Antibody Fv variants against an Enterobacterales DUF3223 domain-containing protein

An aspartate on a loop near the N-terminus marks the site on the target, a DUF3223 domain-containing protein from Enterobacterales. It offers both a negative charge and backbone hydrogen-bonding groups, with hydrophobic strand and helix residues nearby.

Target sequence: MVYIVADKFYSTKEEIKIEAQRILNKSVMGSKIEGDDYLFLLSLFQNHSEWENKSKGGFSEIITGKASHGTTCFYLKKERNLEDISFIHAIKCLKPKKE

Starting Fv: VH: QVQLVQSGAEVKKPGASVKVSCKASGYIFTNVIINWVRQAPRQGLEWMGMILLGVPYTRYAQKFKDRVTMTRDTSTSTVYMELSSLRSEDTAVYYCARKELDSFETALDYWGQGTLVTVSS VL: DIVMTQTPLSLSVTPGQPASISCRSSESLVNSFGYTMLYWYLHKPGQPPQLLIYLVSNRFSGVPDRFSGSGSGTDFTLKISRVEAEDVGVYYCMQNLQFPYTFGGGTKVEIK

The predicted pose of the binder on its target:
Amino acid sequence: MVYIVADKFYSTKEEIKIEAQRILNKSVMGSKIEGDDYLFLLSLFQNHSEWENKSKGGFSEIITGKASHGTTCFYLKKERNLEDISFIHAIKCLKPKKE
Amino acid sequence: QVQLVQSGAEVKKPGASVKVSCKASGYIFTNVIINWVRQAPRQGLEWMGMILLGVPYTRYAQKFKDRVTMTRDTSTSTVYMELSSLRSEDTAVYYCARKELDSFETALDYWGQGTLVTVSS
Amino acid sequence: DIVMTQTPLSLSVTPGQPASISCRSSESLVNSFGYTMLYWYLHKPGQPPQLLIYLVSNRFSGVPDRFSGSGSGTDFTLKISRVEAEDVGVYYCMQNLQFPYTFGGGTKVEIK
């Protein structure tokens, strides 16, 4: 039983959650996510049940920002707005790959 | 079945730029990565970089990062590789090749037909 | 960058005889799950490169069973049990463990 995110292998969803949390915690509020961290989040978020709706119309960056309840979360930066997206939900939607 | 069709051969002078296109056809997934690989005469294969077709992400080999730009047009499923400040050693056949993101079992499984770029004075 | 070194540079083979191509990487190609990210390609004259072997030893769809891959860590081998005329071309190993993806220098296989 294996999960793959950004072409890297994980044995558990908890490992993926730890990595997503690490990216969130190290990010400066409002700054864009870059490099391998960006690829990781892109790969992960494509599993989100609302991915097609949330990514519709395209986006230029993934950034961090405050949610309505004051915690930090990820956003897709669109031309005219920001679209929030939950990595916890994306992880719930993630399915294991065959080996 | 994915097909990759590239633009035709080009002849350029040193210092110019070239822009090669790669059109993906068939069934296209948002998780398709287009890699660019070149082969100079009597040389091996050299990876230049990659671009995700469906979302804005690029990665360039360090050797090319200051001269290469990869772009995409998602409405036509086409990616472009532009190489600037051309020199004679950039004479090569340039290939686009597909990799599916998060499909670790295969890599560079479908290739375009290649585009010869000749740089000469 | 992971350096991939192939030997021999070229190989002239009597039809029906075996061929063996070696590839060495400057670093282990084993990822955190124990998969070895090593691939083999064939570049036939007049055609684009084609995938032969993925993950060291698995034949890609449509690849004849006379092709086999083996190896571990940093040392890999591609074998052709009986070389046929359509096997002529340049063979490359490639690592897909980390960017930049890198290829071996190639091994030209010819029929004598």

Residues are numbered sequentially along each chain, not by an antibody scheme. All structures and effects on binding are computational predictions, not measurements. Each variant is made from and compared with the current lead, initially the starting Fv.

Heavy-chain K99N is predicted to weaken binding. The lysine, in CDR-H3, forms a salt bridge with target D7, which a shorter, neutral asparagine cannot make. That loss is a plausible cause, although the variant's structure is too uncertain to confirm it.

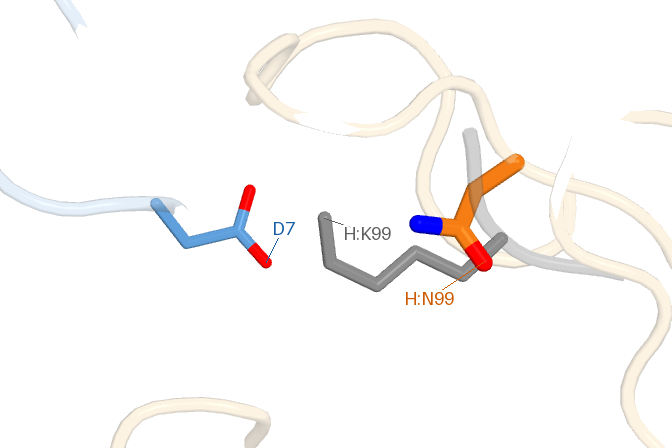
Heavy-chain K99N beside target D7, with the old side chain in gray, the new one in orange and the target in blue. Each close-up shows one of several predicted models, with close polar atoms joined by dashes; some don't hold up in repeat predictions, and the text doesn't count them.

Heavy-chain D102F scores below the current lead. This CDR-H3 aspartate rests against target I4 and hydrogen-bonds to target S43 and the backbone of A6 and D7, despite the like charge on D7. The phenylalanine has no reliable placement, but its bulky ring cannot accept those bonds and probably fits poorly among the polar groups.

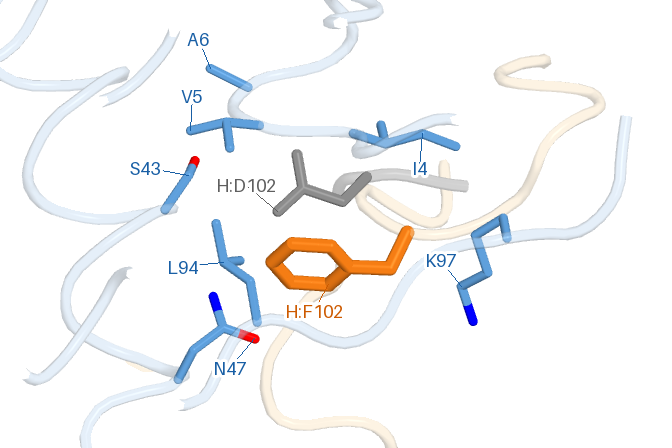
Heavy-chain D102F with target I4, V5, A6, S43 and K97.

Heavy-chain Y57E gives a poorer predicted binder. In CDR-H2, the tyrosine lies against target G35, Y38 and L39. The model does not settle on a position for the glutamate, which presumably covers this surface less well and may be repelled by nearby target D36.

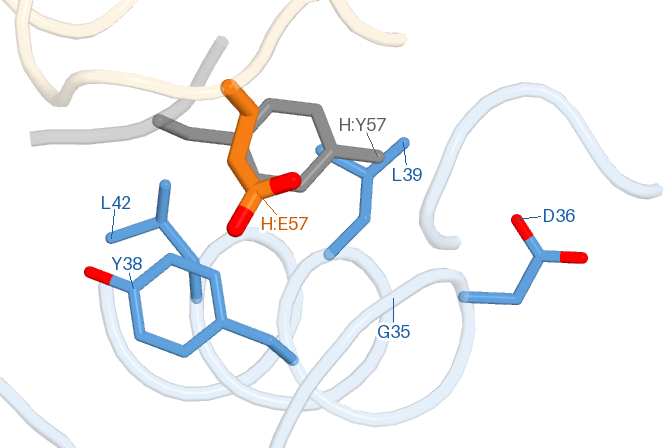
Heavy-chain Y57E with target G35, D36, Y38, L39 and L42.

Heavy-chain D102I is predicted to bind worse. Its contacts cannot be read with confidence. Isoleucine is smaller than phenylalanine but equally unable to replace the aspartate's side-chain hydrogen bonds to the target, suggesting that bulk alone is not the problem.

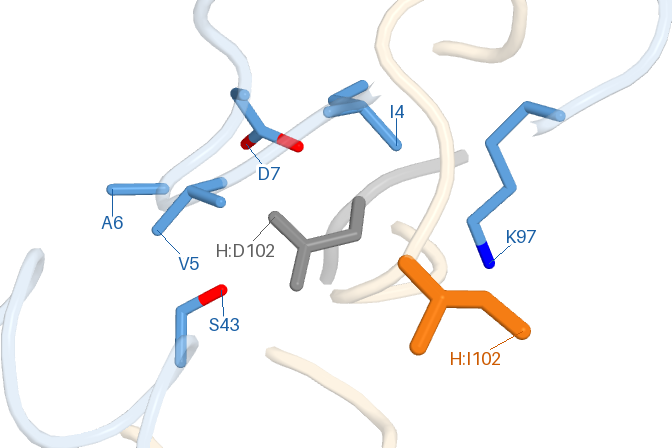
Heavy-chain D102I laid onto the earlier design's pose, with target I4, V5, A6, D7, S43 and K97.

Heavy-chain L101W scores below the current lead. The CDR-H3 leucine sits against L39 and S43 on a target helix. Tryptophan may be too large for that space, though the variant yields no dependable arrangement to inspect.

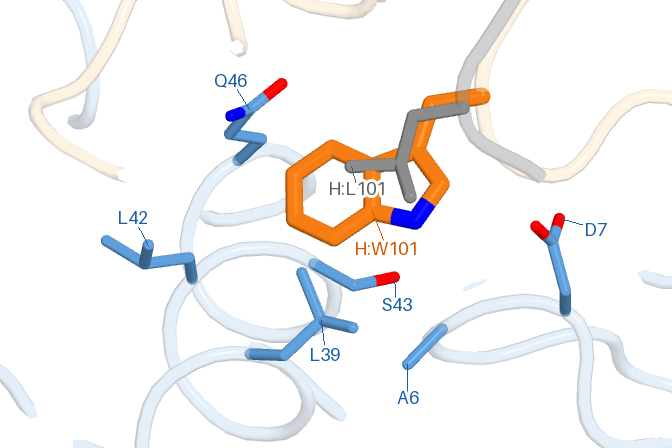
Heavy-chain L101W with target A6, D7, L39, L42, S43 and Q46.

Heavy-chain T106Q is predicted to strengthen binding greatly, and the variant becomes the current lead. The CDR-H3 threonine has no consistent contact with the target, whereas the longer glutamine reaches target D7 and F9 and hydrogen-bonds to the D7 backbone. Heavy-chain D102 also gains a backbone hydrogen bond to target K97, and heavy-chain F104 meets target E99. The benefit may therefore involve the seating of the whole loop.

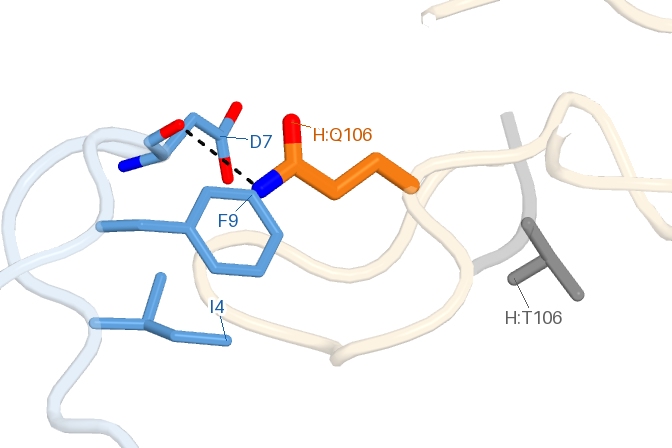
Heavy-chain T106Q with target I4, D7 and F9.

Heavy-chain S103F is a much poorer predicted binder. The CDR-H3 serine only grazes target I4, D7 and K97, so lost contacts hardly explain the drop. The phenylalanine's position is unresolved, but a large ring may crowd the interface or distort the loop.

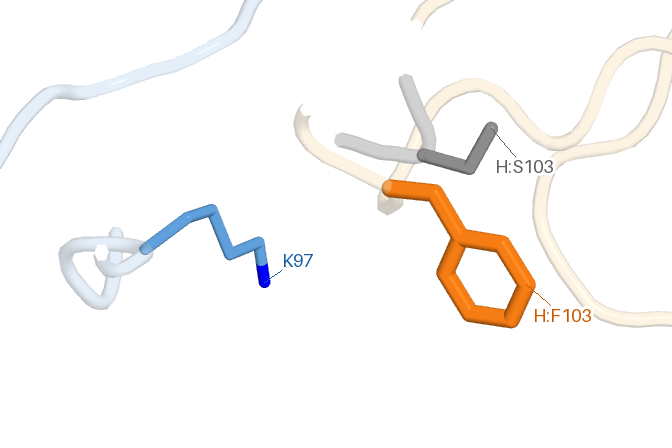
Heavy-chain S103F with target K97.

Heavy-chain V55Y scores above the current lead and is carried forward. In the T106Q background, this CDR-H2 valine touches only target L42. Tyrosine spans both L42 and F59 of the target, and fuller coverage of this hydrophobic patch probably accounts for the gain.

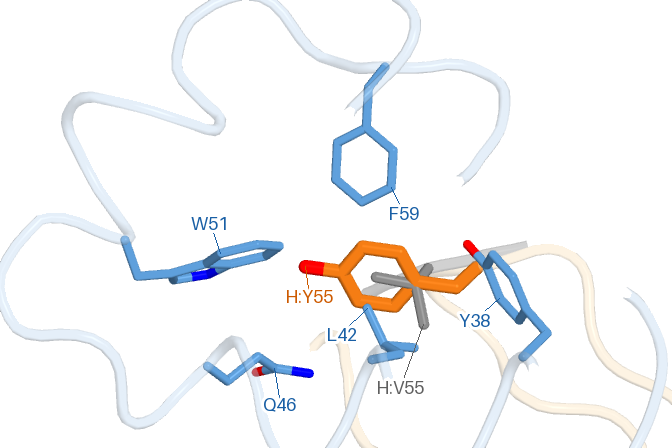
Heavy-chain V55Y with target Y38, L42, Q46, W51 and F59.

Heavy-chain F104I leaves predicted binding about the same and is not kept. The CDR-H3 phenylalanine contacts target V2, I4, F9 and E99, while isoleucine contacts target I4 and K97. A smaller hydrophobic side chain appears to serve about as well.

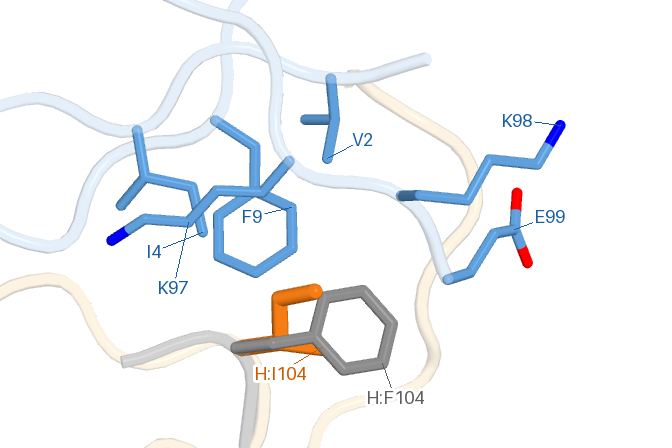
Heavy-chain F104I with target V2, I4, F9, K97, K98 and E99.

Light-chain S32K scores about level with the current lead, which stays in place. The CDR-L1 serine just brushes target F9, and the lysine forms a salt bridge with target E15. Such a pair can add little when water competes for the charges and a flexible side chain must be held still, which may be the case here.

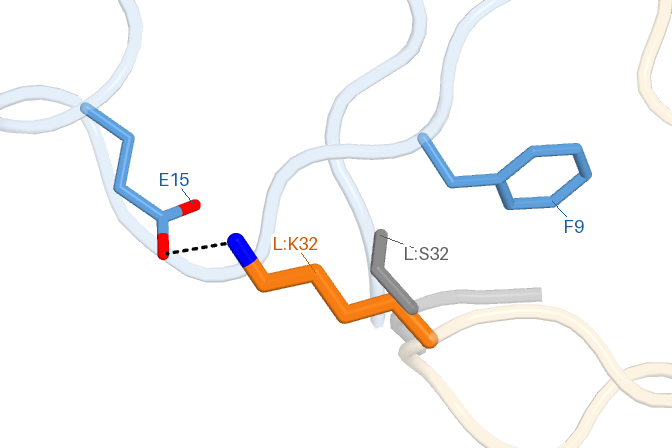
Light-chain S32K with target F9 and E15.

Heavy-chain D102Q is predicted to bind far worse. In the current lead, the aspartate nestles against target I4 and V5 and hydrogen-bonds to target A6, D7, S43 and K97 through its side chain or backbone. Glutamine retains only packing against S43, and heavy-chain Q106 loses its bond to the target D7 backbone. Polarity alone seems insufficient, and all three replacements point to a need for the short carboxylate.

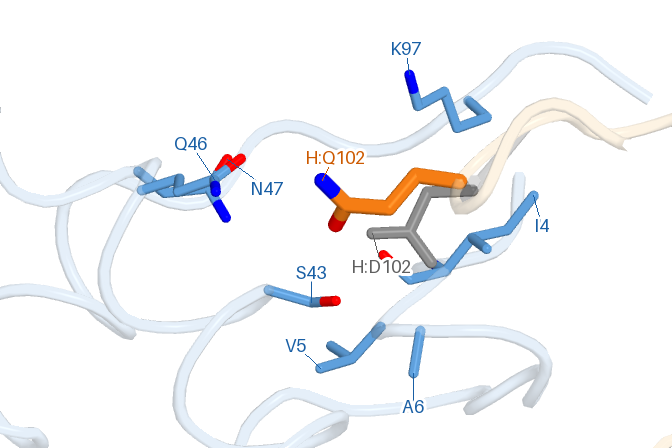
Heavy-chain D102Q with target I4, V5, A6, S43 and K97.

Light-chain F33A gives a better predicted binder, which becomes the current lead. The CDR-L1 phenylalanine lies across target V2, F9, Y10 and S11, and alanine keeps only the F9 contact. However, light-chain N31 now meets target F9, light-chain Y35 reaches target V2, and heavy-chain Q106 shifts its hydrogen bond from the backbone of target D7 to its side chain. Removing the ring may let neighboring residues settle more favorably against the target.

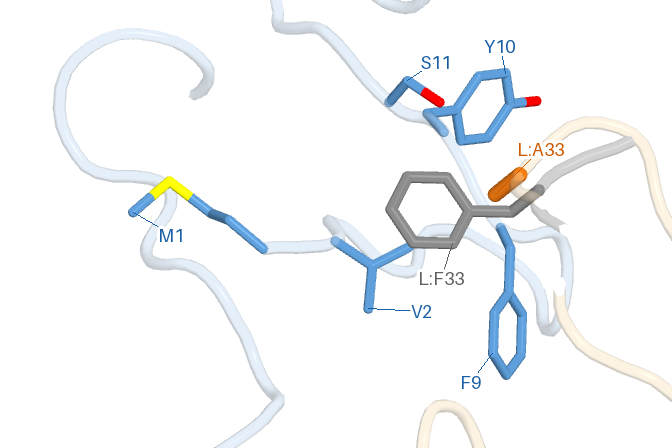
Light-chain F33A with target M1, V2, F9, Y10 and S11.

Heavy-chain Q106N makes little difference to predicted binding, so glutamine stays. The shorter asparagine loses the hydrogen bond and only skims target D7 and F9, while light-chain N31 loses its contact with F9. Glutamine's direct contacts therefore do not fully explain its advantage over threonine. Either amide may support a suitable loop shape.

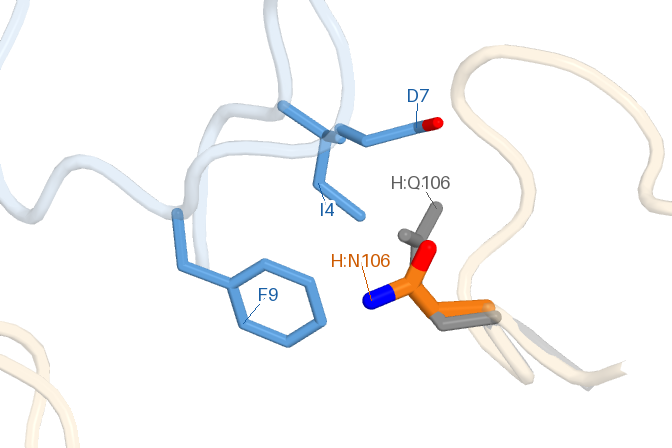
Heavy-chain Q106N with target I4, D7 and F9.

Heavy-chain F104I, now in the background carrying light-chain F33A, again scores about the same and is not retained. Phenylalanine here touches target V2, I4, F9 and K98, and isoleucine touches target I4 and E99. The ring's broader coverage seems dispensable in both backgrounds.

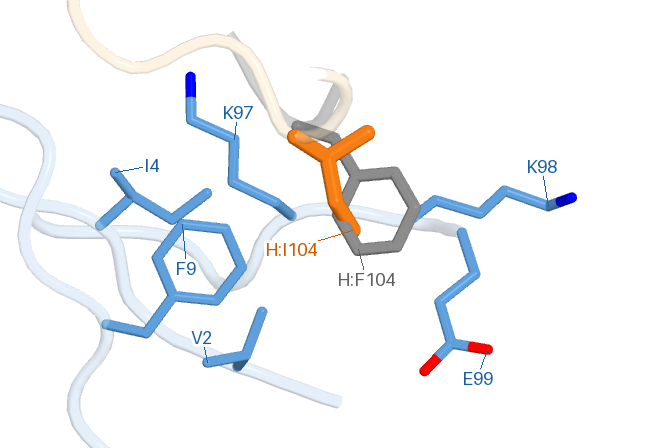
Heavy-chain F104I with target V2, I4, F9, K97, K98 and E99.

Heavy-chain F104Y is predicted to bind about as well as the current lead, and phenylalanine stays. Tyrosine gives up the contacts with target V2, I4, F9 and K98 and rests on target E99. The contacts do not explain why this costs so little, but the position appears tolerant.

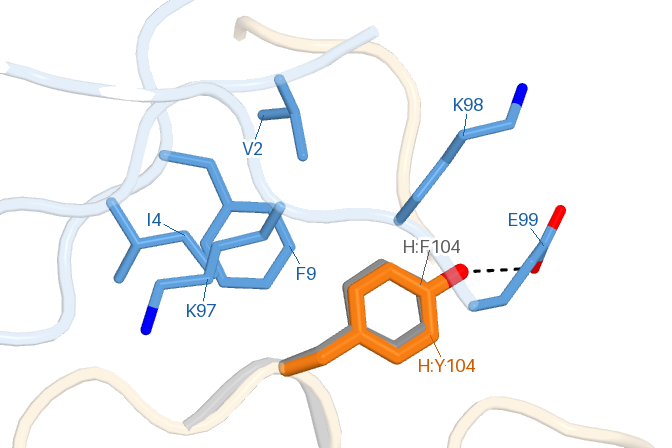
Heavy-chain F104Y with target V2, I4, F9, K97, K98 and E99.

The best design overall carries heavy-chain V55Y+T106Q and light-chain F33A. It is predicted to bind far better than the starting Fv, and its interface is modelled with confidence.

Final Fv: VH: QVQLVQSGAEVKKPGASVKVSCKASGYIFTNVIINWVRQAPRQGLEWMGMILLGYPYTRYAQKFKDRVTMTRDTSTSTVYMELSSLRSEDTAVYYCARKELDSFEQALDYWGQGTLVTVSS VL: DIVMTQTPLSLSVTPGQPASISCRSSESLVNSAGYTMLYWYLHKPGQPPQLLIYLVSNRFSGVPDRFSGSGSGTDFTLKISRVEAEDVGVYYCMQNLQFPYTFGGGTKVEIK

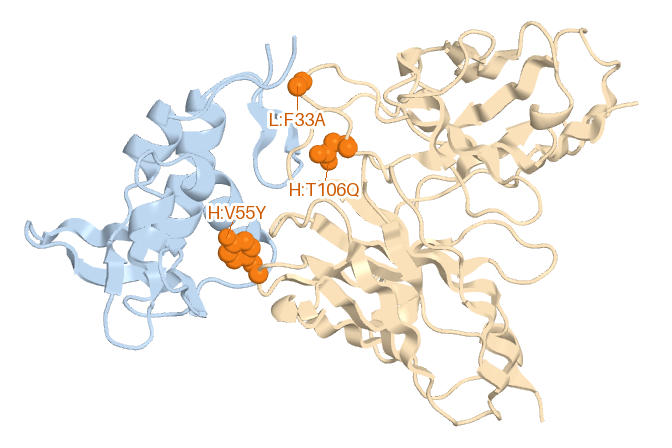
The final complex, with the target in pale blue, the Fv in pale orange and the side chains that differ from the start as orange spheres.

The predictions favor a binder whose CDR-H3 grips the loop around target D7. On the heavy chain, this means lysine at 99 for the salt bridge, aspartate at 102 for hydrogen bonds to the target backbone and S43, and glutamine or asparagine rather than threonine at 106. The hydrophobic surface around target L39, L42 and F59 is best matched by heavy-chain tyrosines at 55 and 57 and leucine at 101. Near target F9, a small side chain at light-chain 33 is preferred, while heavy-chain 104 accepts phenylalanine, isoleucine or tyrosine.

The predictions disfavor hydrophobic or longer neutral replacements for heavy-chain D102, loss of the charge at heavy-chain 99, an acid at heavy-chain 57, and large rings at heavy-chain 101 or 103. An added salt bridge from light-chain 32 to target E15 brings no clear predicted gain.